How can a small protein hold on to a surface that mixes greasy and aromatic side chains with charged ones? It has to cover the nonpolar groups while giving each polar group a partner or access to water. That is the problem posed by this largely helical site on protein MGF 360-18R from African swine fever virus.

Target sequence: MLERLYDANIYNILSRLRPEKVRNKAIELYWVFRAIHICHAPLVLDIVRYEEPDFAELAFICAAYFGEPQVMYLLYKYMPLTRAVLTDAIQISLESNNQVGICYAYLMGGSLKGLVSAPLRKRLRAKLRSQRKKKDVLSPHDFLLLLQ

The starting design, a 90-residue minibinder: NPNADYSSKTPYGRFIRFLVVVVVIEIIPDGPEKFKDLSIEEAEKLAVELLKDPEVRAKYDAAMAKLKEENEVMYERMVAALDVMIKEYG

Backbone model:
Amino acid sequence: MLERLYDANIYNILSRLRPEKVRNKAIELYWVFRAIHICHAPLVLDIVRYEEPDFAELAFICAAYFGEPQVMYLLYKYMPLTRAVLTDAIQISLESNNQVGICYAYLMGGSLKGLVSAPLRKRLRAKLRSQRKKKDVLSPHDFLLLLQ
Amino acid sequence: NPNADYSSKTPYGRFIRFLVVVVVIEIIPDGPEKFKDLSIEEAEKLAVELLKDPEVRAKYDAAMAKLKEENEVMYERMVAALDVMIKEYG
């Protein structure tokens, strides 16, 4: 569907988008989705931060779908994402079979309830309790081990 | 998720519906220009309208056949979302 291609045209298009006013246009979201394929997270944030919150929600879910952790992290850090959005990102990452998206959306506070088995959910919560004081993000590898 | 809501209310549903729009933008000649200046809702309406043309629909179906081979779950989600969009914008 969306091909993973480096495309200098996408970079040039996004670099010319001006953050001086809210635009909320479908074509900007289209180009943001394309940009997530090249993992240009600072440019994605520069565009998304001046849009309505719904824009950031869709960009975050897209990043989870493709498993782009830098985009997910910057959007999580700078945009108002709700627990519902984080949980939907887990759902989409499960459906895309993208373990990176599952891992980061869960660590950011999304819910696994109803999406994974109760025993697995219990193991994940126990791991998180042991690591809370560090406030470290679990590596994708460690998260995958918990899912197995 | 068979219980997913593909209305415009949830972020999940809005994302899947916009993937339909993305495919239409990519198959339409000069697609980005034709969708210029549209809101997300207006882009959904235009995508549904364009898919009424049998030639456009054939290109969309070909793209979706490739998606089905790569990810059957996402294929099914997008089929369901388009059905909802057609009912809504008809």

Every structure here is predicted, and every statement about binding is inferred from those models, with nothing measured. Each trial is compared with the parent sequence, the best design up to that point. Replaced residues belong to the binder, and the residues they touch belong to the target.

## Trial 1

On the binder's first helix, L19 rests against the target's M1 and F33, and E26 against Y30. What does L19S/E26R do?

Predicted affinity is far lower, and the model cannot place the binder reliably. Serine probably leaves nonpolar surface uncovered, while arginine may be repelled by the target's nearby R34.

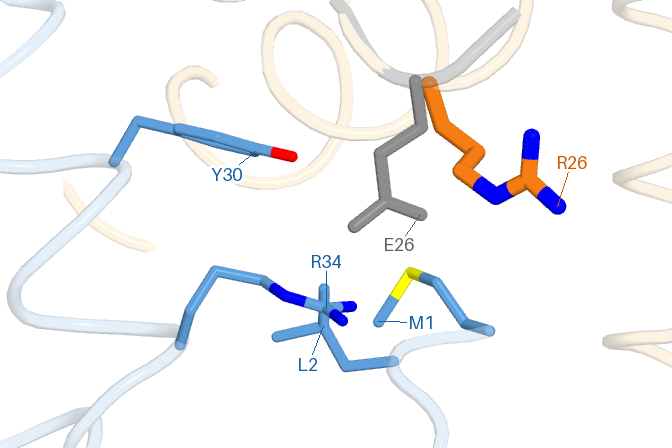
E26R, overlaid on the earlier pose near the target's Y30 and R34, with the old side chain gray, the new one orange and target residues blue. Here and below, any dashes link polar atoms that lie close in one sampled model; only those that persist from model to model count as bonds in the text.

## Trial 2

R14 forms a salt bridge with E57 and touches L58, I25 and E26 meet Y30, and L67 meets M1. How does R14Y/I25V/E26R/L67M fare?

Again predicted affinity is much lower, with no trustworthy pose. Tyrosine cannot supply the salt bridge, and the charge reversal at 26 recurs, but neither is tested alone.

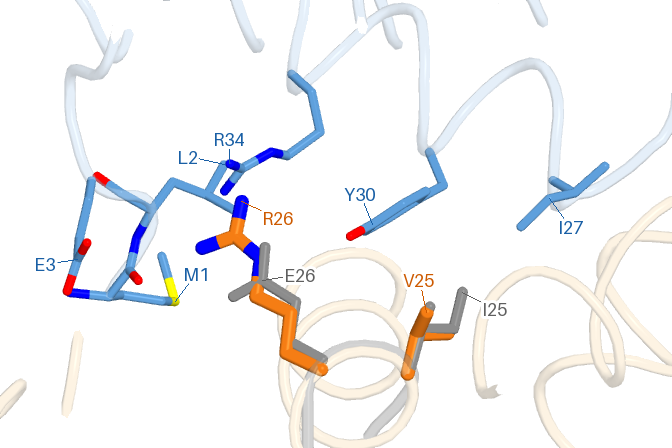
E26R and I25V, overlaid on the earlier pose near the target's I27, Y30 and R34.

## Trial 3

I25 lies against Y30, while R77, on the fifth helix, pairs with E95. What follows from I25R/R77Y?

The variant has far lower predicted affinity and an uncertain position. Putting charge on a nonpolar contact and removing it from an ion pair could both be costly.

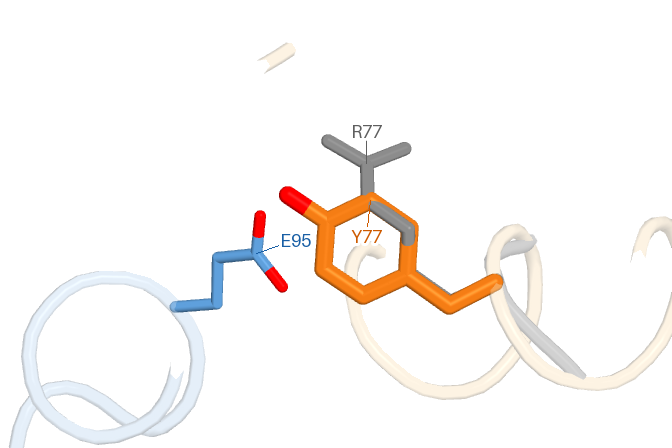
R77Y, overlaid on the earlier pose beside the target's E95.

## Trial 4

On the fourth helix, E70 hydrogen-bonds to the backbone of M1; on the fifth, M74 touches Y65 and E95. What about E70R/M74I?

Predicted affinity is higher, and this becomes the parent sequence. R70 forms a salt bridge with E3, and I74 keeps the methionine's partners. The binder's L19 and V23 also reach the target's L2. Better charge matching and closer packing may both contribute.

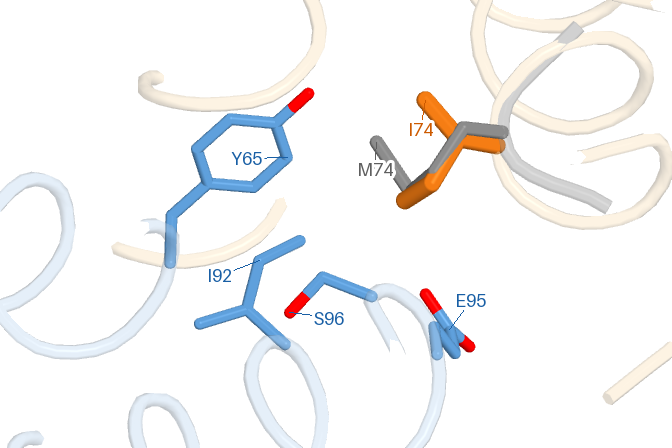
M74I among the target's Y65, I92, E95 and S96.

## Trial 5

F18 sits against L29 and Y30, while D37, in a loop, has no lasting partner. How does F18M/D37R compare?

Its predicted affinity is far lower. M18 keeps L29 and reaches F33 and C62 but leaves Y30, and R37 finds no partner. The binder's L19 and V22 lose the target's L2, suggesting that the helix seats differently without the aromatic ring.

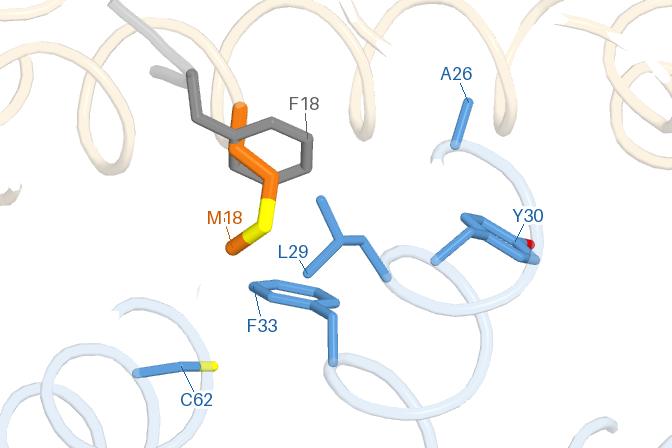
F18M among the target's L29, Y30, F33 and C62.

## Trial 6

R14, R70 and R77 form salt bridges with E57, E3 and E95 respectively, and V73 also touches E95. What happens with R14M/R70H/V73H/R77K?

A much lower predicted affinity results, without a dependable pose. Methionine is neutral and histidine mostly so, which probably weakens the match to the target's acidic groups.

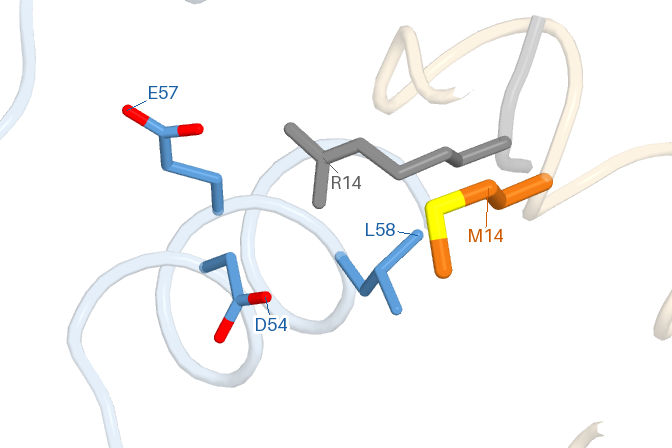
R14M near the target's D54, E57 and L58.

## Trial 7

With R70 paired to E3 and V73 lying against E95, what does R70K/V73K bring?

It brings far lower predicted affinity. K70 preserves the salt bridge, but K73 only grazes E95, and the binder's V22 and V23 lose the target's F33 and L2 respectively. A lysine near a glutamate does not guarantee an ion pair.

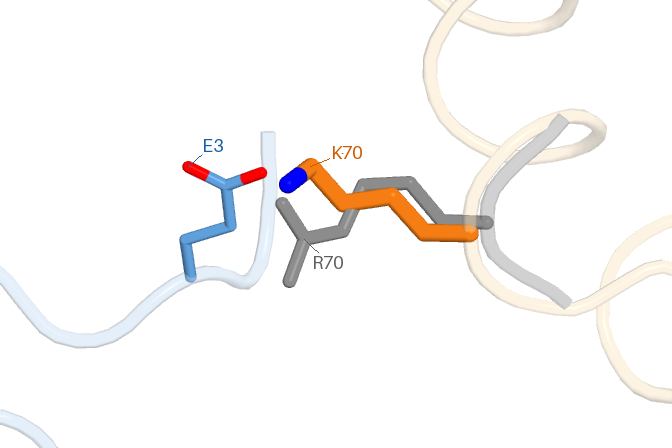
R70K beside the target's E3.

## Trial 8

A4, in the opening loop, makes no regular contact, and P11, early in the first helix, touches V85 and D88. How does A4P/P11A turn out?

Predicted affinity is higher, so both replacements join the parent sequence. P4 brushes Q91, and A11 forms a backbone hydrogen bond to D88. Unlike proline, alanine has an amide hydrogen to donate, a plausible source of the gain, though P4 may share the credit.

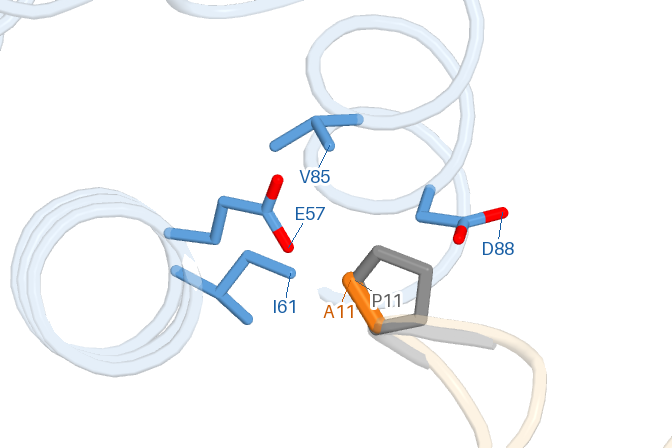
P11A near the target's I61, V85 and D88.

## Trial 9

Y12 lies along D88, Q91, I92 and E95, hydrogen-bonding to D88 through its backbone and also to E95. F35 skims I27, L38 makes a backbone hydrogen bond with A26, and R77 pairs with E95. What comes of Y12A/F35W/L38V/R77I?

Predicted affinity is far lower, and no pose is convincing. Removing the tyrosine ring and both polar links to E95 is a likely cause.

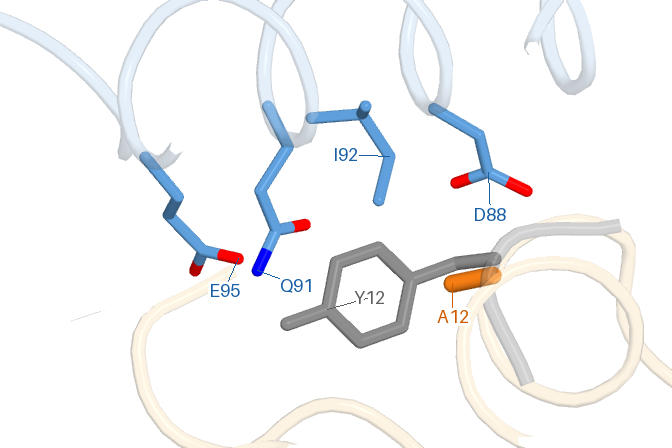
Y12A, overlaid on the earlier pose by the target's D88, Q91, I92 and E95.

## Trial 10

Y12F/F35G removes the hydroxyl from the tyrosine bonded to E95, along with the ring that skims I27. What is the effect?

The predicted affinity is much lower. F12 keeps its backbone bond to D88 but loses the E95 hydrogen bond and the I92 contact, while G35 has no regular partner. The hydroxyl may matter, although glycine could also loosen the binder's second helix.

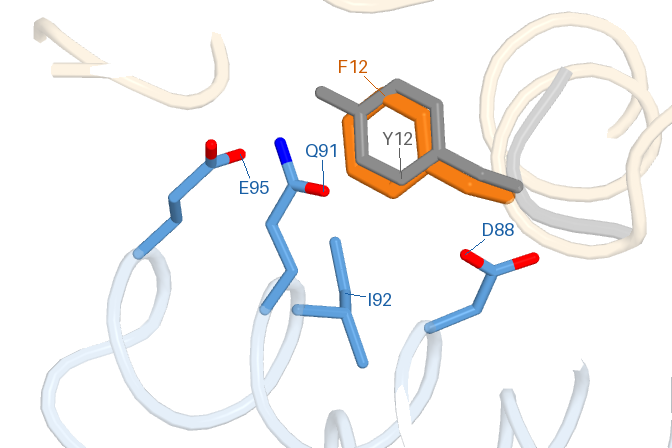
Y12F beside the target's D88, Q91, I92 and E95.

## Trial 11

P4 brushes Q91, and R77 both lies against E95 and pairs with its charge. Where does P4Y/R77K land?

It lands lower in predicted affinity. Y4 meets Q91 more fully, and K77 keeps the salt bridge without the packing. The binder's R14 also loses a salt bridge to the target's D54. Charge alone may not reproduce what arginine offers at 77.

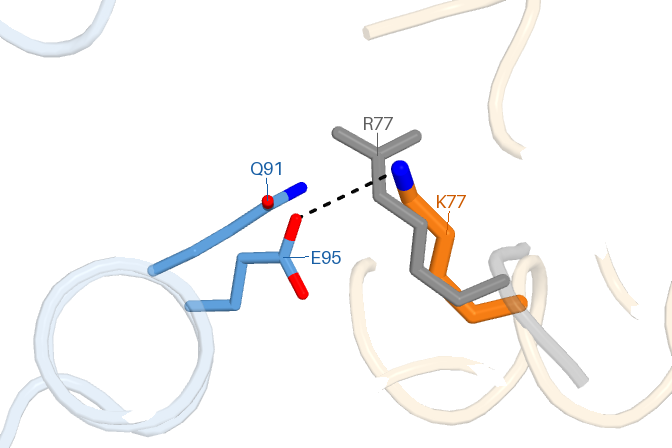
R77K near the target's Q91 and E95.

## Trial 12

Y12 spans D88, Q91, I92 and E95, and F15 nestles among F33, I61, C62, Y65 and I92. I16 touches I92, and V23 touches M1 and L2. How does Y12R/F15Y/I16M/V23K do?

Predicted affinity is far lower, with the binder's placement unresolved. A hydroxyl at 15 and a charge at 23 may suit their nonpolar surroundings poorly, and the tyrosine at 12 is gone too.

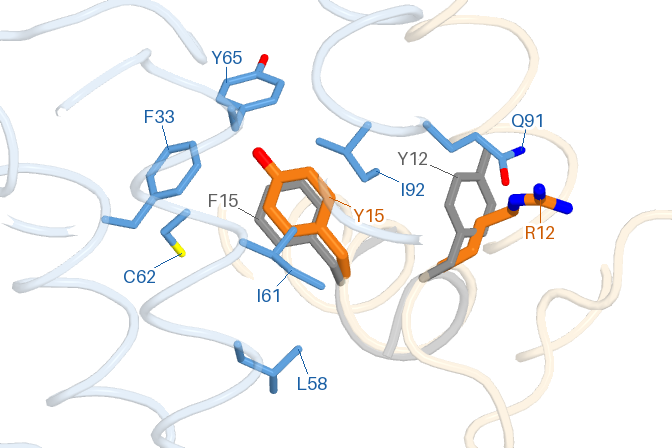
F15Y and Y12R, overlaid on the earlier pose near the target's F33, Y65, Q91 and I92.

## Trial 13

F15 occupies that largely nonpolar pocket, and D37 now has a backbone hydrogen bond to K25. What does F15T/D37E change?

It leaves predicted affinity much lower. E37 keeps the bond, but T15 reaches only F33 and I61. Threonine is probably too small and polar for the pocket.

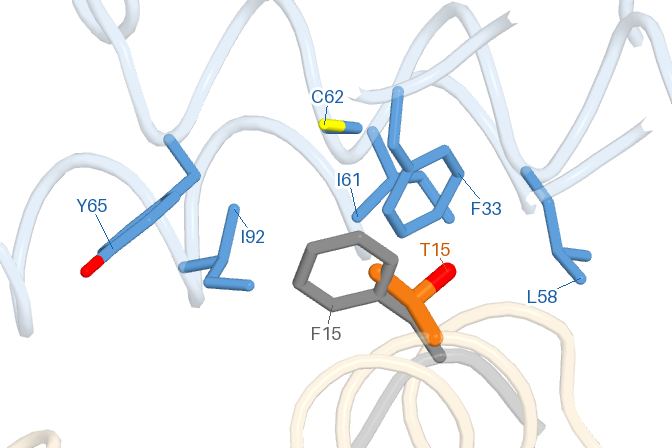
T15 replacing F15 among the target's F33, I61, C62, Y65 and I92.

## Trial 14

L19 touches L2 and F33. E26 touches M1, hydrogen-bonds to Y30 and forms a salt bridge with R34. What about L19F/E26N?

Predicted affinity is lower. F19 meets Y65 instead of the leucine's partners, and N26 keeps Y30 but loses M1 and R34. Together with the E26R trials, this suggests that position 26 benefits from negative charge.

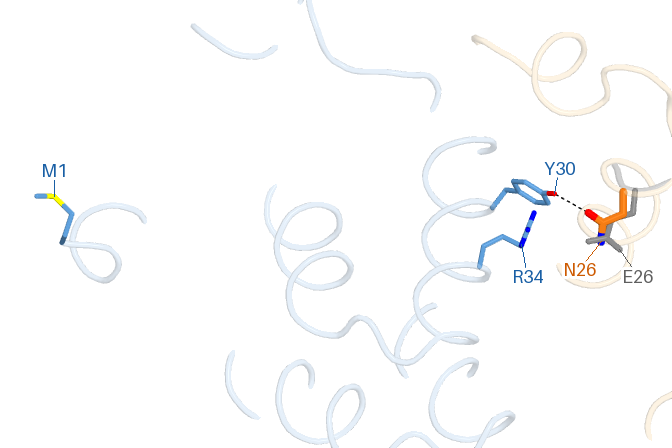
E26N near the target's M1, Y30 and R34.

## Trial 15

F15M/I25L keeps nonpolar side chains in the pocket around F33 and I92 and at the Y30 contact. How does it compare?

Predicted affinity is far lower. M15 touches all the phenylalanine's partners and L25 adds I27, so the local contacts do not explain it. Elsewhere, the binder's R14 loses the target's D54, and its L19 and V22 lose L2, hinting at a shifted helix.

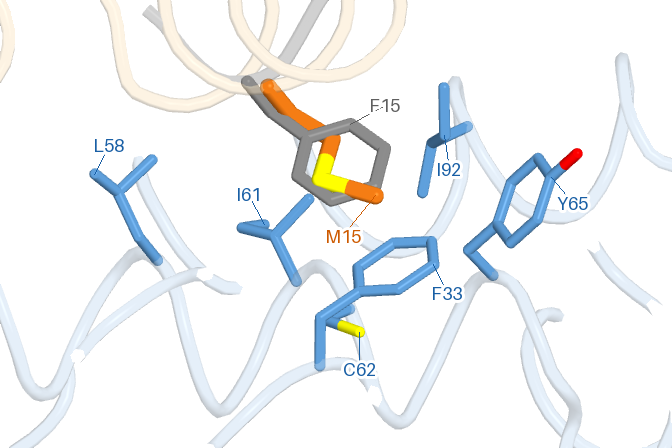
F15M among the target's F33, I61, C62, Y65 and I92.

## Trial 16

Y6, in the opening loop, has no lasting partner. I16 touches I92, V23 touches M1 and L2, and R70 pairs with E3. What results from Y6F/I16Q/V23T/R70K?

Predicted affinity is higher, giving a new parent sequence. Q16 keeps I92 and adds a hydrogen bond to E95, possibly the source of the gain. F6 remains unengaged, T23 keeps only M1, and K70 retains the salt bridge. Since K70 is tolerated here, V73K becomes the likelier culprit in trial 7.

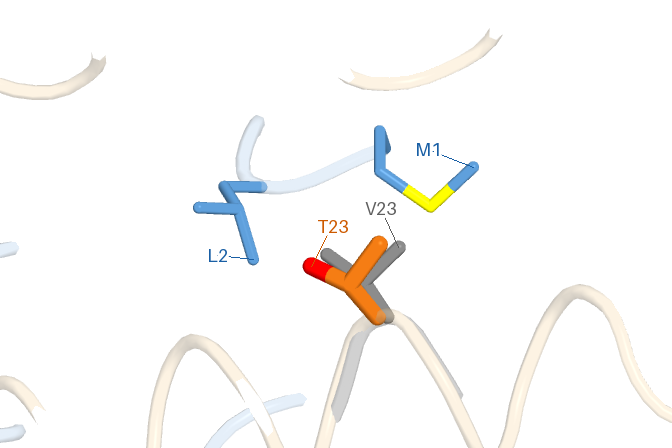
V23T beside the target's M1 and L2.

## Trial 17

N1, at the binder's tip, grazes Q91 and G114, while R77 pairs with E95. How does N1D/R77A fare?

The outcome is far lower predicted affinity. D1 makes no regular contact, A77 scarcely reaches E95, and the binder's E26 loses its salt bridge to the target's R34. The missing arginine is a likely cause, though it is never replaced alone.

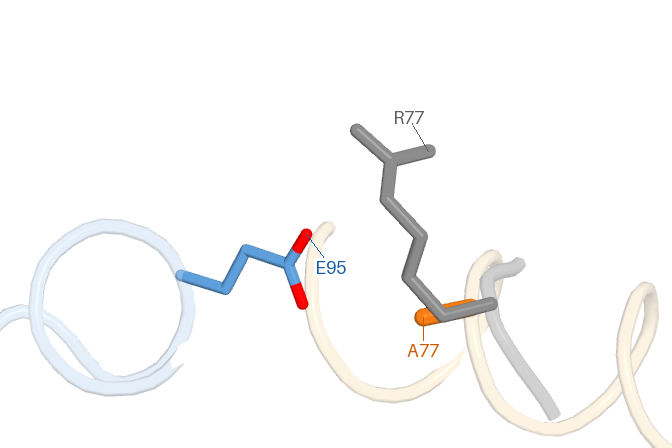
R77A beside the target's E95.

## What this target wants

The best design comes from trial 16 and carries A4P/Y6F/P11A/I16Q/V23T/E70K/M74I. Its modelled interface is confident, and its predicted affinity is far higher than the starting design's.

Final sequence: NPNPDFSSKTAYGRFQRFLVVVTVIEIIPDGPEKFKDLSIEEAEKLAVELLKDPEVRAKYDAAMAKLKEKNEVIYERMVAALDVMIKEYG

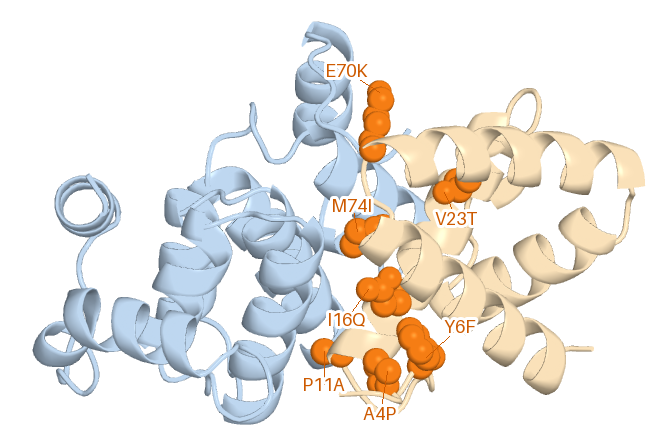
The whole final complex, with the target pale blue, the binder pale orange and side chains that differ from the start as orange spheres.

Replacements always came in groups, so advice on any one position is an inference. The predictions favor a nonpolar face on the binder's first helix: phenylalanine at 15 for the pocket between the target's F33, Y65 and I92, and F18, L19, V22 and I25 to cover the target's L2, L29, Y30 and F33.

Around that face, they favor matched polar groups. The binder's Y12, Q16 and R77 all engage the target's E95, and backbone amides at 11 and 12 serve its D88. Arginine at 14 suits the target's D54 and E57, glutamate at 26 its R34, and arginine or lysine at 70 its E3.

The predictions disfavor giving up the rings at binder positions 12, 15 and 18, putting positive charge at 23, 25, 26 or 73, and replacing the arginines at 14 and 77. Even replacements that keep their local contacts can accompany a lower predicted affinity, so the fit of the whole helix deserves as much attention as each side chain.